# Fitting a nanobody to a mixed hydrophobic and charged site on Rpo6

The chemical problem at this site on Rpo6, an RNA polymerase subunit from TACK group archaea, was its mixed surface. Leucines and prolines offered greasy patches to cover, but they lay among acidic residues, arginines and backbone groups that need polar partners when water is displaced. A nanobody had to accommodate both.

Target sequence: MSEECKIELGPPHLTKFERAVIVGVRALQLSIGAPPLIDISKLPKRDALIIAREELRRGLLPITVKRRTQSGKEVLVPLDCLLKKEKEVFGEVPKLM

Starting nanobody: QVQLQESGGGLVQAGGSLRLSCTYSGQISRIFGLGWFRQAPGKERETVATILRRSGYIQYADAVKGRFTISRDNAKDTVYLEMNSLKPEDTAVYYCASRDYGSLNFAFNNWGQGTQVTVSS

Structure prediction before any mutation:
């Protein structure tokens, strides 16, 4: 039985603006000393942005994405659900270099 | 709140096998990840295996790779630890734990009571 992931508000994928914010914030955390969630010895570069993008790609970030209705009500959408729906719509995203 | 209940511990001979189960309940939608941890007498608690609830992404401690298998059955809200080729050094209290979405410190914040595993030589 497959896991149910219903996207209650907005598109069934991570928007490019949402992606940019998530990657930017995570890269900043890494730059100031947060430990990576992956083994960085196998990455082509140990740059904070590259690490953050790979962590996002692998679904390792325990994040909910905040989305708002026109009335201003906020909905929290699990990031890993958005990534799952994105894969269903667009297919697998290539690994970063 | 999330509640976790372990079962399946016991006494087993070296080289034997044992299967632990952990049933979780309560606010299950909060769970990002699940894991098995163990603590032997006089030692610090250590990670054994972890699994992400939705994606199924798995990580193992080096000491158990190839011998232990973590799995989940989301229909039964249960995570398992299949332990094969058991050694006396695997003797410990085994804990099931979960962590919620929003846990930026990556800590597991919900813990079961533990189940004793004893491996005799």
């Amino acid at each position: 039985m497959s896991e149910e992931c219903k996207i209650e508000l907005g598109p069934p994928h991570l928007t490019k603006f949402e992606r940019a914010v998530i990657v930017g914030v995570r890269a900043l955390q890494l730059s100031i000393g947060a430990p990576p969630l992956i083994d960085i010895s196998k990455l082509p570069k140990r740059d904070a942005l590259i690490i953050a993008r790979e962590e996002l790609r692998r679904g390792l970030l325990p994040i909910t994405v905040k989305r708002r209705t026109q009335s201003g009500k906020e909905v929290l959408v699990p990031l890993d659900c958005l990534l799952k729906k994105e894969k269903e719509v667009f297919g697998e995203v290539p690994k970063l270099m | 709140q999330v509640q976790l209940q372990e079962s399946g511990g016991g006494l087993v001979q070296a080289g034997g096998s044992l299967r632990l189960s952990c049933t979780y309940s309560g606010q299950i939608s909060r769970i990002f990840g699940l894991g098995w941890f163990r603590q032997a007498p006089g030692k610090e608690r250590e990670t054994v295996a972890t699994i992400l609830r939705r994606s199924g992404y798995i990580q193992y401690a080096d000491a158990v790779k190839g011998r232990f298998t973590i799995s989940r059955d989301n229909a039964k809200d249960t995570v398992y630890l299949e332990m094969n080729s058991l050694k006396p050094e695997d003797t410990a209290v085994y804990y099931c734990a979960s962590r919620d979405y929003g846990s930026l410190n990556f800590a597991f914040n919900n813990w079961g009571q533990g189940t004793q595993v004893t491996v005799s030589s």

Numbering runs sequentially along each chain and follows no antibody scheme. All structures and binding outcomes here were computed, and none was tested experimentally. A script chose the swaps, and each mutant was compared with the parent sequence, meaning the best design up to that point. Residues belong to the nanobody unless labelled as the target's.

## The loops around target L60 and P62

The first mutant was S103V/L104M in CDR3, where S103 grazed target P62 and L104 had no lasting contact. Predicted binding was essentially unchanged, so the parent sequence stayed. M104 reached target P62 while V103 still only brushed it, suggesting that extra greasy contact here was not enough in itself.

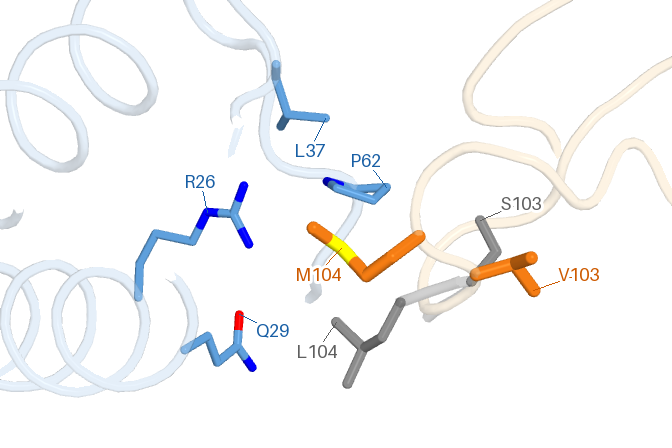
S103V/L104M near target R26, Q29, L37 and P62, with old side chains gray, new ones orange and target residues blue. Each close-up shows one of several predicted models, with close polar atoms joined by dashes; some don't hold up in repeat predictions, and the text doesn't count them.

R30S shortened a CDR1 arginine that made no consistent contact with the target. The mutant was predicted to bind about as well and was not kept. S30 also stayed clear of the target, which probably explained why the charge was dispensable.

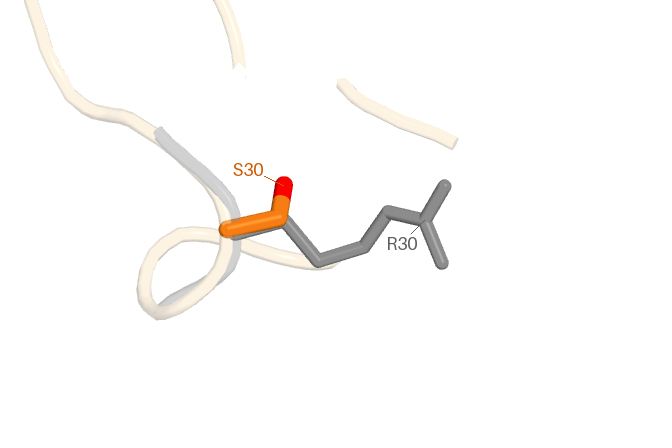
R30S, with no target residue close enough to draw.

In L52R/G102F, L52 of CDR2 had rested on target L60, and G102 of CDR3 had formed a backbone-to-backbone hydrogen bond with target P62. The pair was predicted to diminish binding severely, and no reliable complex emerged. A charge against leucine or a ring crowding the backbone pairing could have been responsible, but the two were not separated.

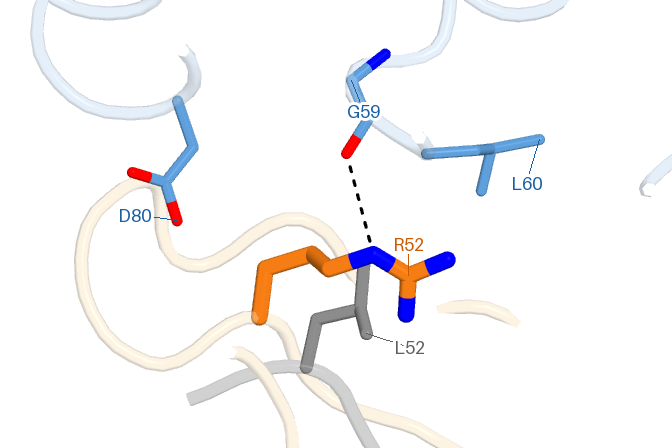
L52R beside target G59, L60 and D80.

## The acidic edge of the site

R54Q/L104I changed the non-contacting L104 along with R54 in CDR2, which lay against target C5 and C81 and formed a salt bridge with target D80. Predicted binding hardly moved, and the parent sequence was retained. Q54 lost the salt bridge but nestled against target C5, D80 and C81, while I104 made no stable contact. Glutamine apparently filled much of the same space.

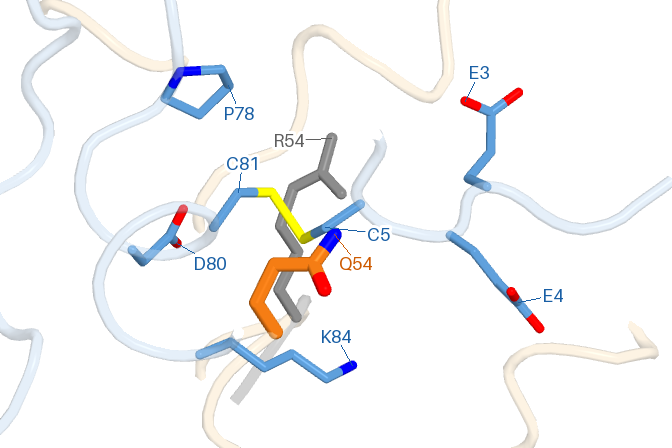
R54Q among target E3, E4, C5, P78, D80, C81 and K84.

R53A/D100A removed two charges: R53 in CDR2 had skimmed target E3, and D100 in CDR3 had skimmed target P62. This mutant was predicted to bind worse. A53 lost touch with the target, and A100 remained marginal. Such faint contacts explained little, though attraction to the acidic edge or support for the loop might have been lost.

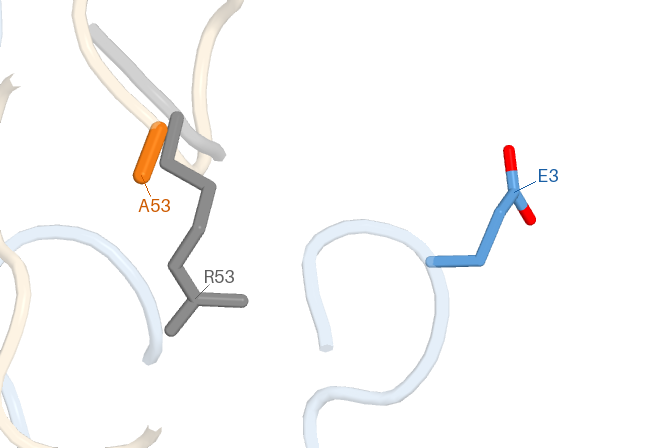
R53A near target E3.

## The aromatic contacts and their surroundings

F32Y/Y101T altered two rings. F32 in CDR1 sat against target L60, L61, P62 and D80, while Y101 in CDR3 covered target P62, T64, P78 and D80 and hydrogen-bonded to that aspartate. Predicted binding fell sharply, leaving no trustworthy docked structure. Threonine probably could not span the tyrosine's patch, although the added hydroxyl at 32 was just as much a suspect.

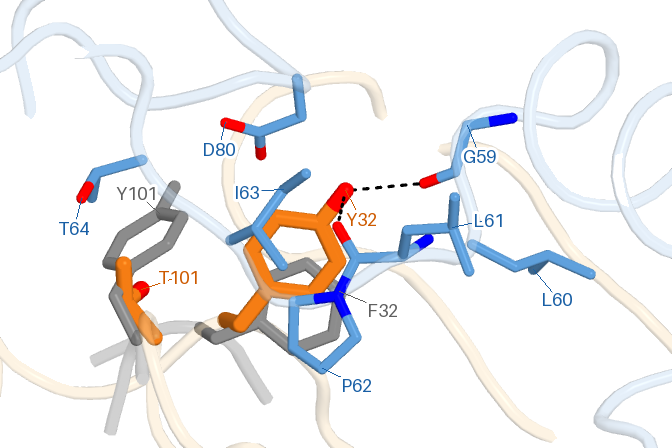
F32Y/Y101T with target G59, L60, L61, P62, I63, T64 and D80.

L104I was then tried alone, at a position still without a persistent target contact. It was predicted to boost binding and became the parent sequence. I104 gained no contact, so the interface offered no direct explanation; its branched side chain may have steadied CDR3. In hindsight, R54Q might have cancelled this benefit in the earlier pair.

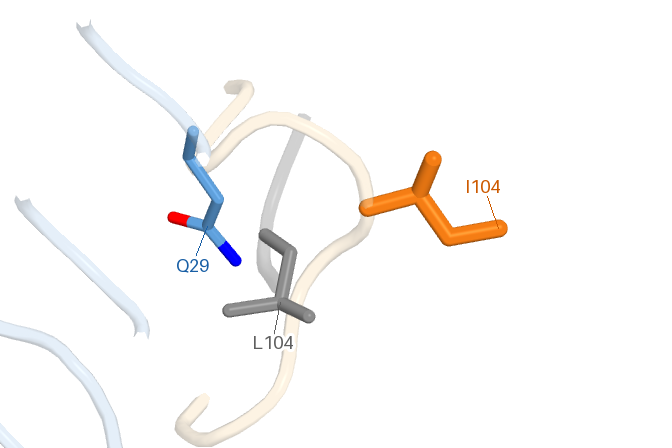
L104I near target Q29.

F32Y by itself added just a hydroxyl to the ring lying on target L60, L61, P62 and D80. The mutant was predicted to bind far worse, with no dependable placement on the target. The likely reason was a snug, largely nonpolar seat that offered the hydroxyl neither room nor a suitable partner.

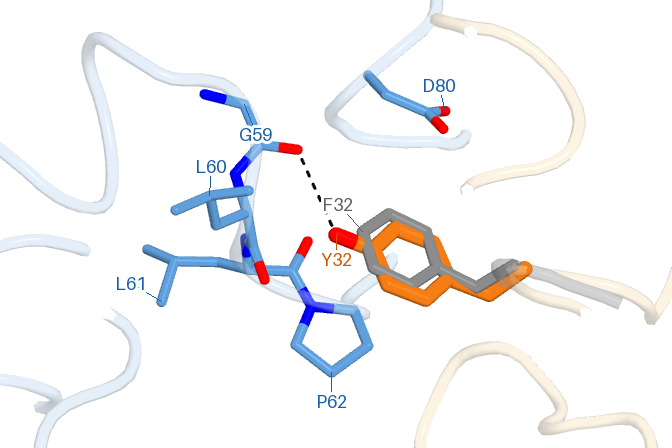
F32Y facing target G59, L60, L61, P62 and D80.

I58T/F108W changed a CDR2 residue and a CDR3 residue, neither in regular contact with the target. The prediction was for better binding, and both swaps entered the parent sequence. T58 and W108 remained off the interface, but R99 now leaned on target P62. An indirect adjustment of the loops seemed plausible, though neither swap could be credited individually.

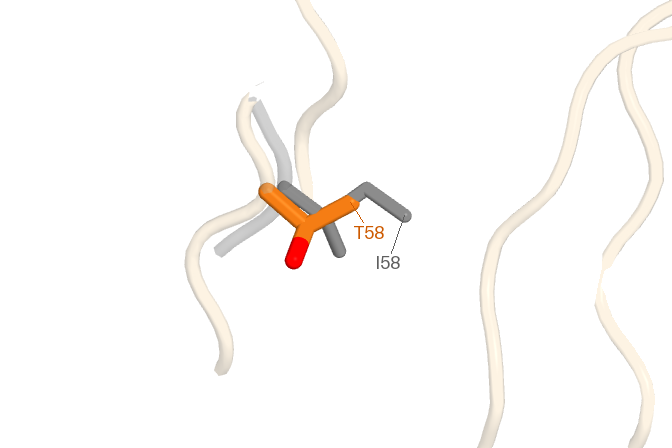
I58T, with no target residue within drawing range.

## CDR2 and CDR3 along the target's loop and strands

Y57T/F106Q replaced Y57 in CDR2, which lay on target R58 and L60 and hydrogen-bonded to that arginine, and F106 in CDR3, which fitted against target R26, L37, L61 and P62. A large loss of binding was predicted. T57 no longer engaged the target and Q106 merely grazed target L37. Elsewhere, framework N74 lost its hydrogen bond to target E3, and R99 left target P62. Stripping both rings probably uncovered too much surface.

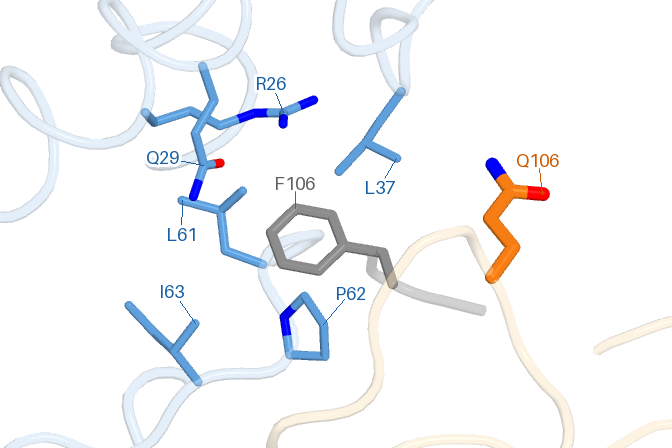
F106Q with target R26, Q29, L37, L61, P62 and I63.

G102K/F106T involved the glycine paired with the backbone of target P62 and the same phenylalanine on target R26, L37, L61 and P62. It was predicted to diminish binding greatly, and the complex could not be modelled with confidence. Threonine presumably left the ring's space unfilled, and the lysine's share of the loss was unknown.

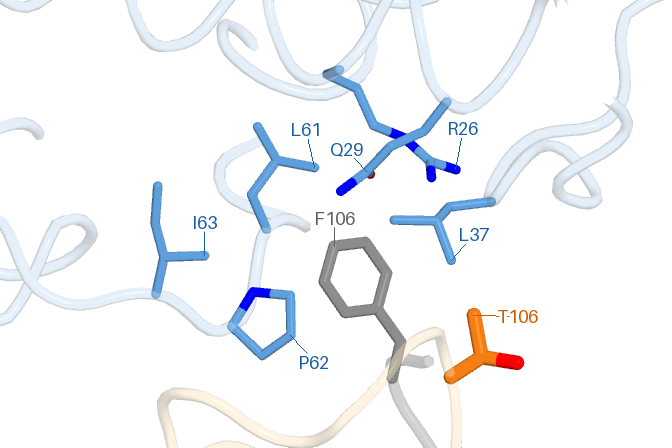
F106T opposite target R26, Q29, L37, L61, P62 and I63.

L52R/Y101L combined swaps at the leucine touching target L60 and the tyrosine that covered target T64, P78 and D80 and hydrogen-bonded to the last. Much worse binding was predicted, again without a credible bound structure. Leucine could supply neither a flat ring nor a hydrogen bond, but R52 might also have been poorly tolerated.

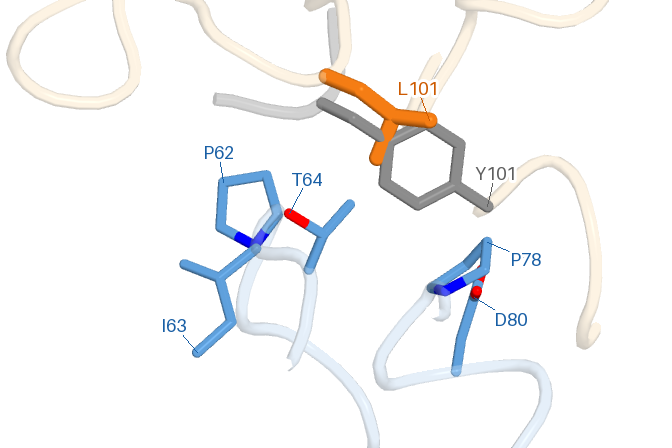
Y101L, overlaid on the parent's pose, with target P62, I63, T64, P78 and D80.

Y101V/S103N changed that same tyrosine and the serine at the fringe of target P62. This mutant was predicted to bind far worse. V101 only brushed target P62, I63, T64 and P78, and the hydrogen bond to target D80 was gone, as was that between N74 and target E3. Since N103 stayed as peripheral as serine, the missing tyrosine was the likelier cause.

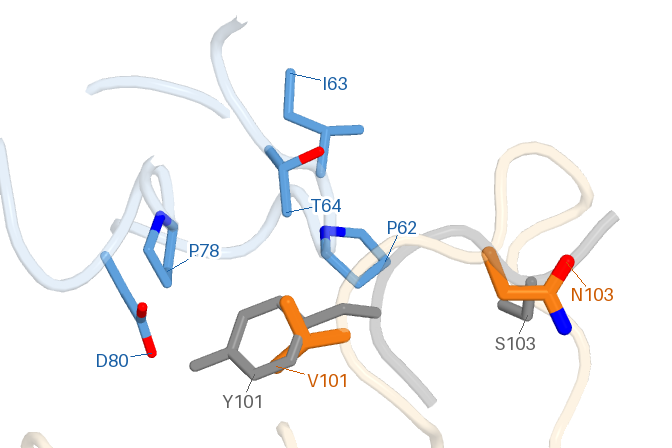
Y101V/S103N near target P62, I63, T64, P78 and D80.

S103Y/F106Y put tyrosines in place of the serine grazing target P62 and the phenylalanine on target R26, L37, L61 and P62. The pair was predicted to diminish binding. Y106 shifted onto target P35 and L37 and hydrogen-bonded to the backbone of target P36, while Y103 stayed marginal. I104 picked up target P62 as R99 lost it. The hydroxyl may have drawn ring 106 out of a better hydrophobic seat.

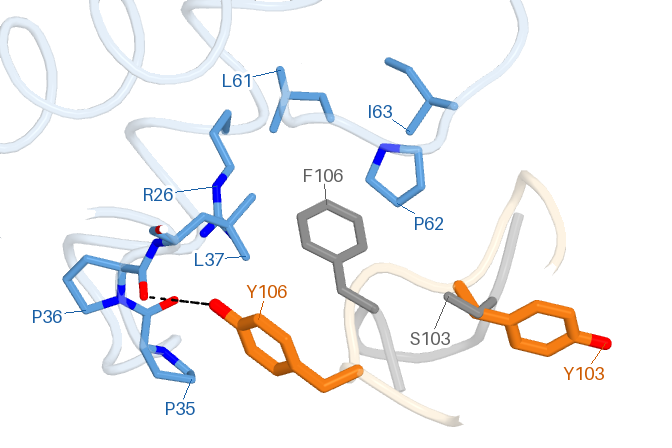
S103Y/F106Y with target R26, P35, P36, L37, L61, P62 and I63.

## The target's stretch from G59 to T64

L52N put a small amide in place of the leucine resting on target L60. No appreciable change in binding was predicted, and the parent sequence stood. N52 made only glancing contact with target G59 and L60, so the leucine's packing seemed to contribute little.

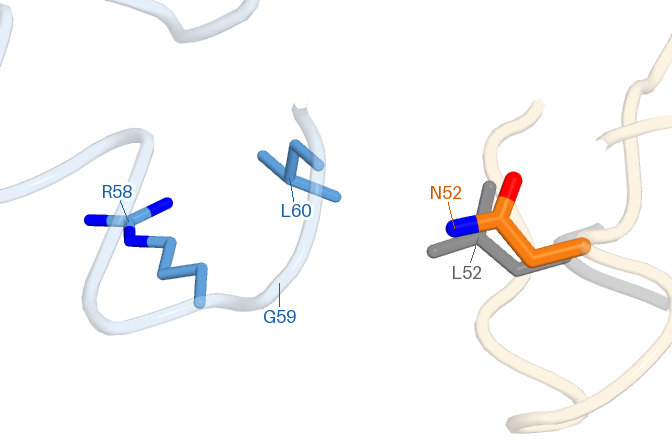
L52N next to target R58, G59 and L60.

F32Y/F106Y added hydroxyls to both phenylalanines flanking target L61 and P62. Predicted binding dropped steeply, and no convincing complex formed in the model. F32Y had done as much alone, so it could account for the result without any help from Y106.

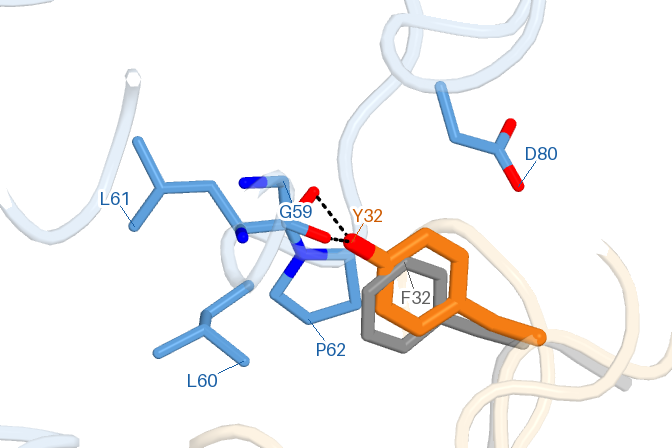
F32Y against target G59, L60, L61, P62 and D80.

R99K/G102N changed two CDR3 residues that met target P62, R99 through packing and G102 through its backbone hydrogen bond. The mutant was predicted to bind better and became the parent sequence. K99 still lay on target P62. N102 kept the backbone pairing and added hydrogen bonds to target T64, including its backbone, although N74 lost its bond to target E3. The compact amide plausibly suited these exposed polar groups, but it was never tested apart from K99.

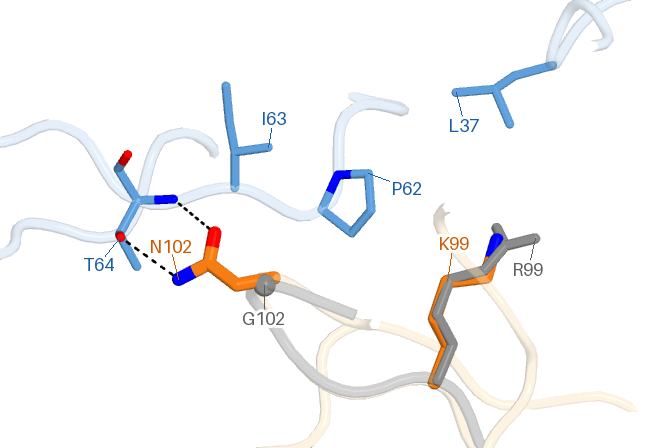
R99K/G102N with target L37, P62, I63 and T64.

F106S removed the ring that by then contacted target R26, L37, L61, P62 and I63. This single swap was predicted to diminish binding drastically. S106 scarcely reached target L37 and P62, supporting the idea that the patch needed a large nonpolar side chain.

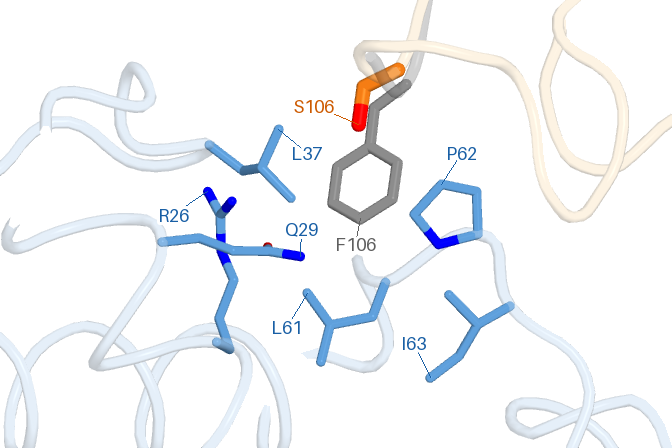
F106S amid target R26, Q29, L37, L61, P62 and I63.

L52N/F106P changed that ring again, together with the leucine on target L60. Far worse binding was predicted. P106 made no sustained contact, N52 skimmed target G59 and L60, and Y101 gained contact with target P62. Because L52N had been neutral in an earlier parent, the proline probably caused the loss by vacating the patch and perhaps bending CDR3.

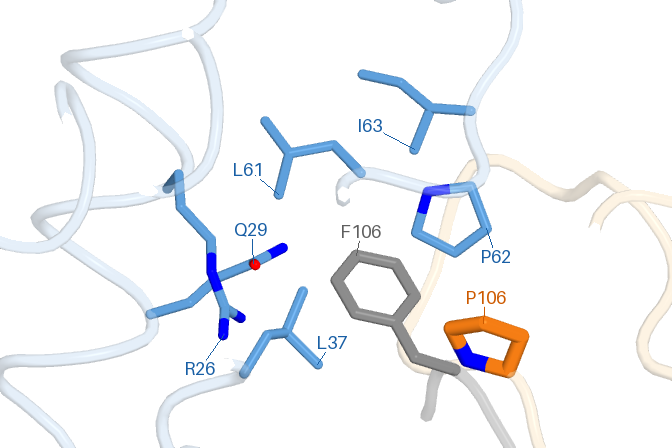
F106P with target R26, Q29, L37, L61, P62 and I63.

## What this surface wanted from a binder

The best design carried I58T/R99K/G102N/L104I/F108W. It had a confidently modelled interface and was predicted to bind far better than the starting nanobody.

Final sequence: QVQLQESGGGLVQAGGSLRLSCTYSGQISRIFGLGWFRQAPGKERETVATILRRSGYTQYADAVKGRFTISRDNAKDTVYLEMNSLKPEDTAVYYCASKDYNSINFAWNNWGQGTQVTVSS

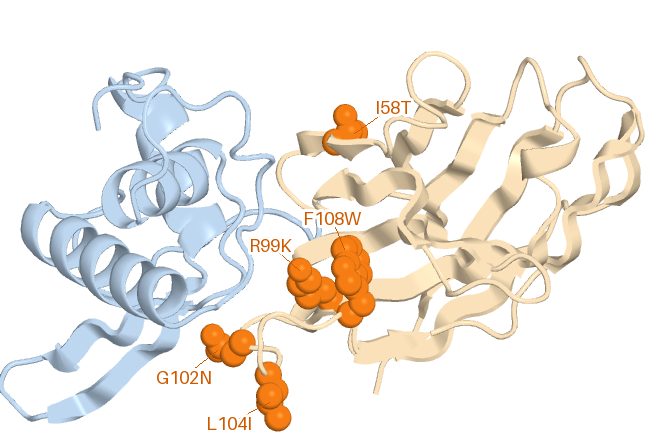
The final complex, with the target pale blue, the nanobody pale orange and side chains that differ from the start as orange spheres.

The predictions favored phenylalanine at 32 and 106, on the hydrophobic surface around target L61 and P62. Single swaps supported both. They also favored tyrosine at 101, covering target T64 and P78 and hydrogen-bonding to target D80, although that evidence came from double mutants. At 102 they favored backbone pairing with target P62, with asparagine, introduced alongside K99, also engaging target T64.

Around that core, the final model had R53 and R54 in salt bridges with target E3 and D80, Y57 on target R58 and L60, and Q59 hydrogen-bonded to the backbone of target L37. Their individual importance was less certain. Positions 30 and 52 tolerated small polar residues, while isoleucine at 104 and the T58/W108 pair improved predicted binding without steady contacts of their own.

The predictions argued against a hydroxyl on ring 32, small or polar replacements at 106, and shorter, non-aromatic side chains at 101. Arginine at 52 and phenylalanine or lysine at 102 were suspect, but appeared only alongside other swaps. Overall, the models favored keeping the three central rings in place and adding hydrogen bonds beside them.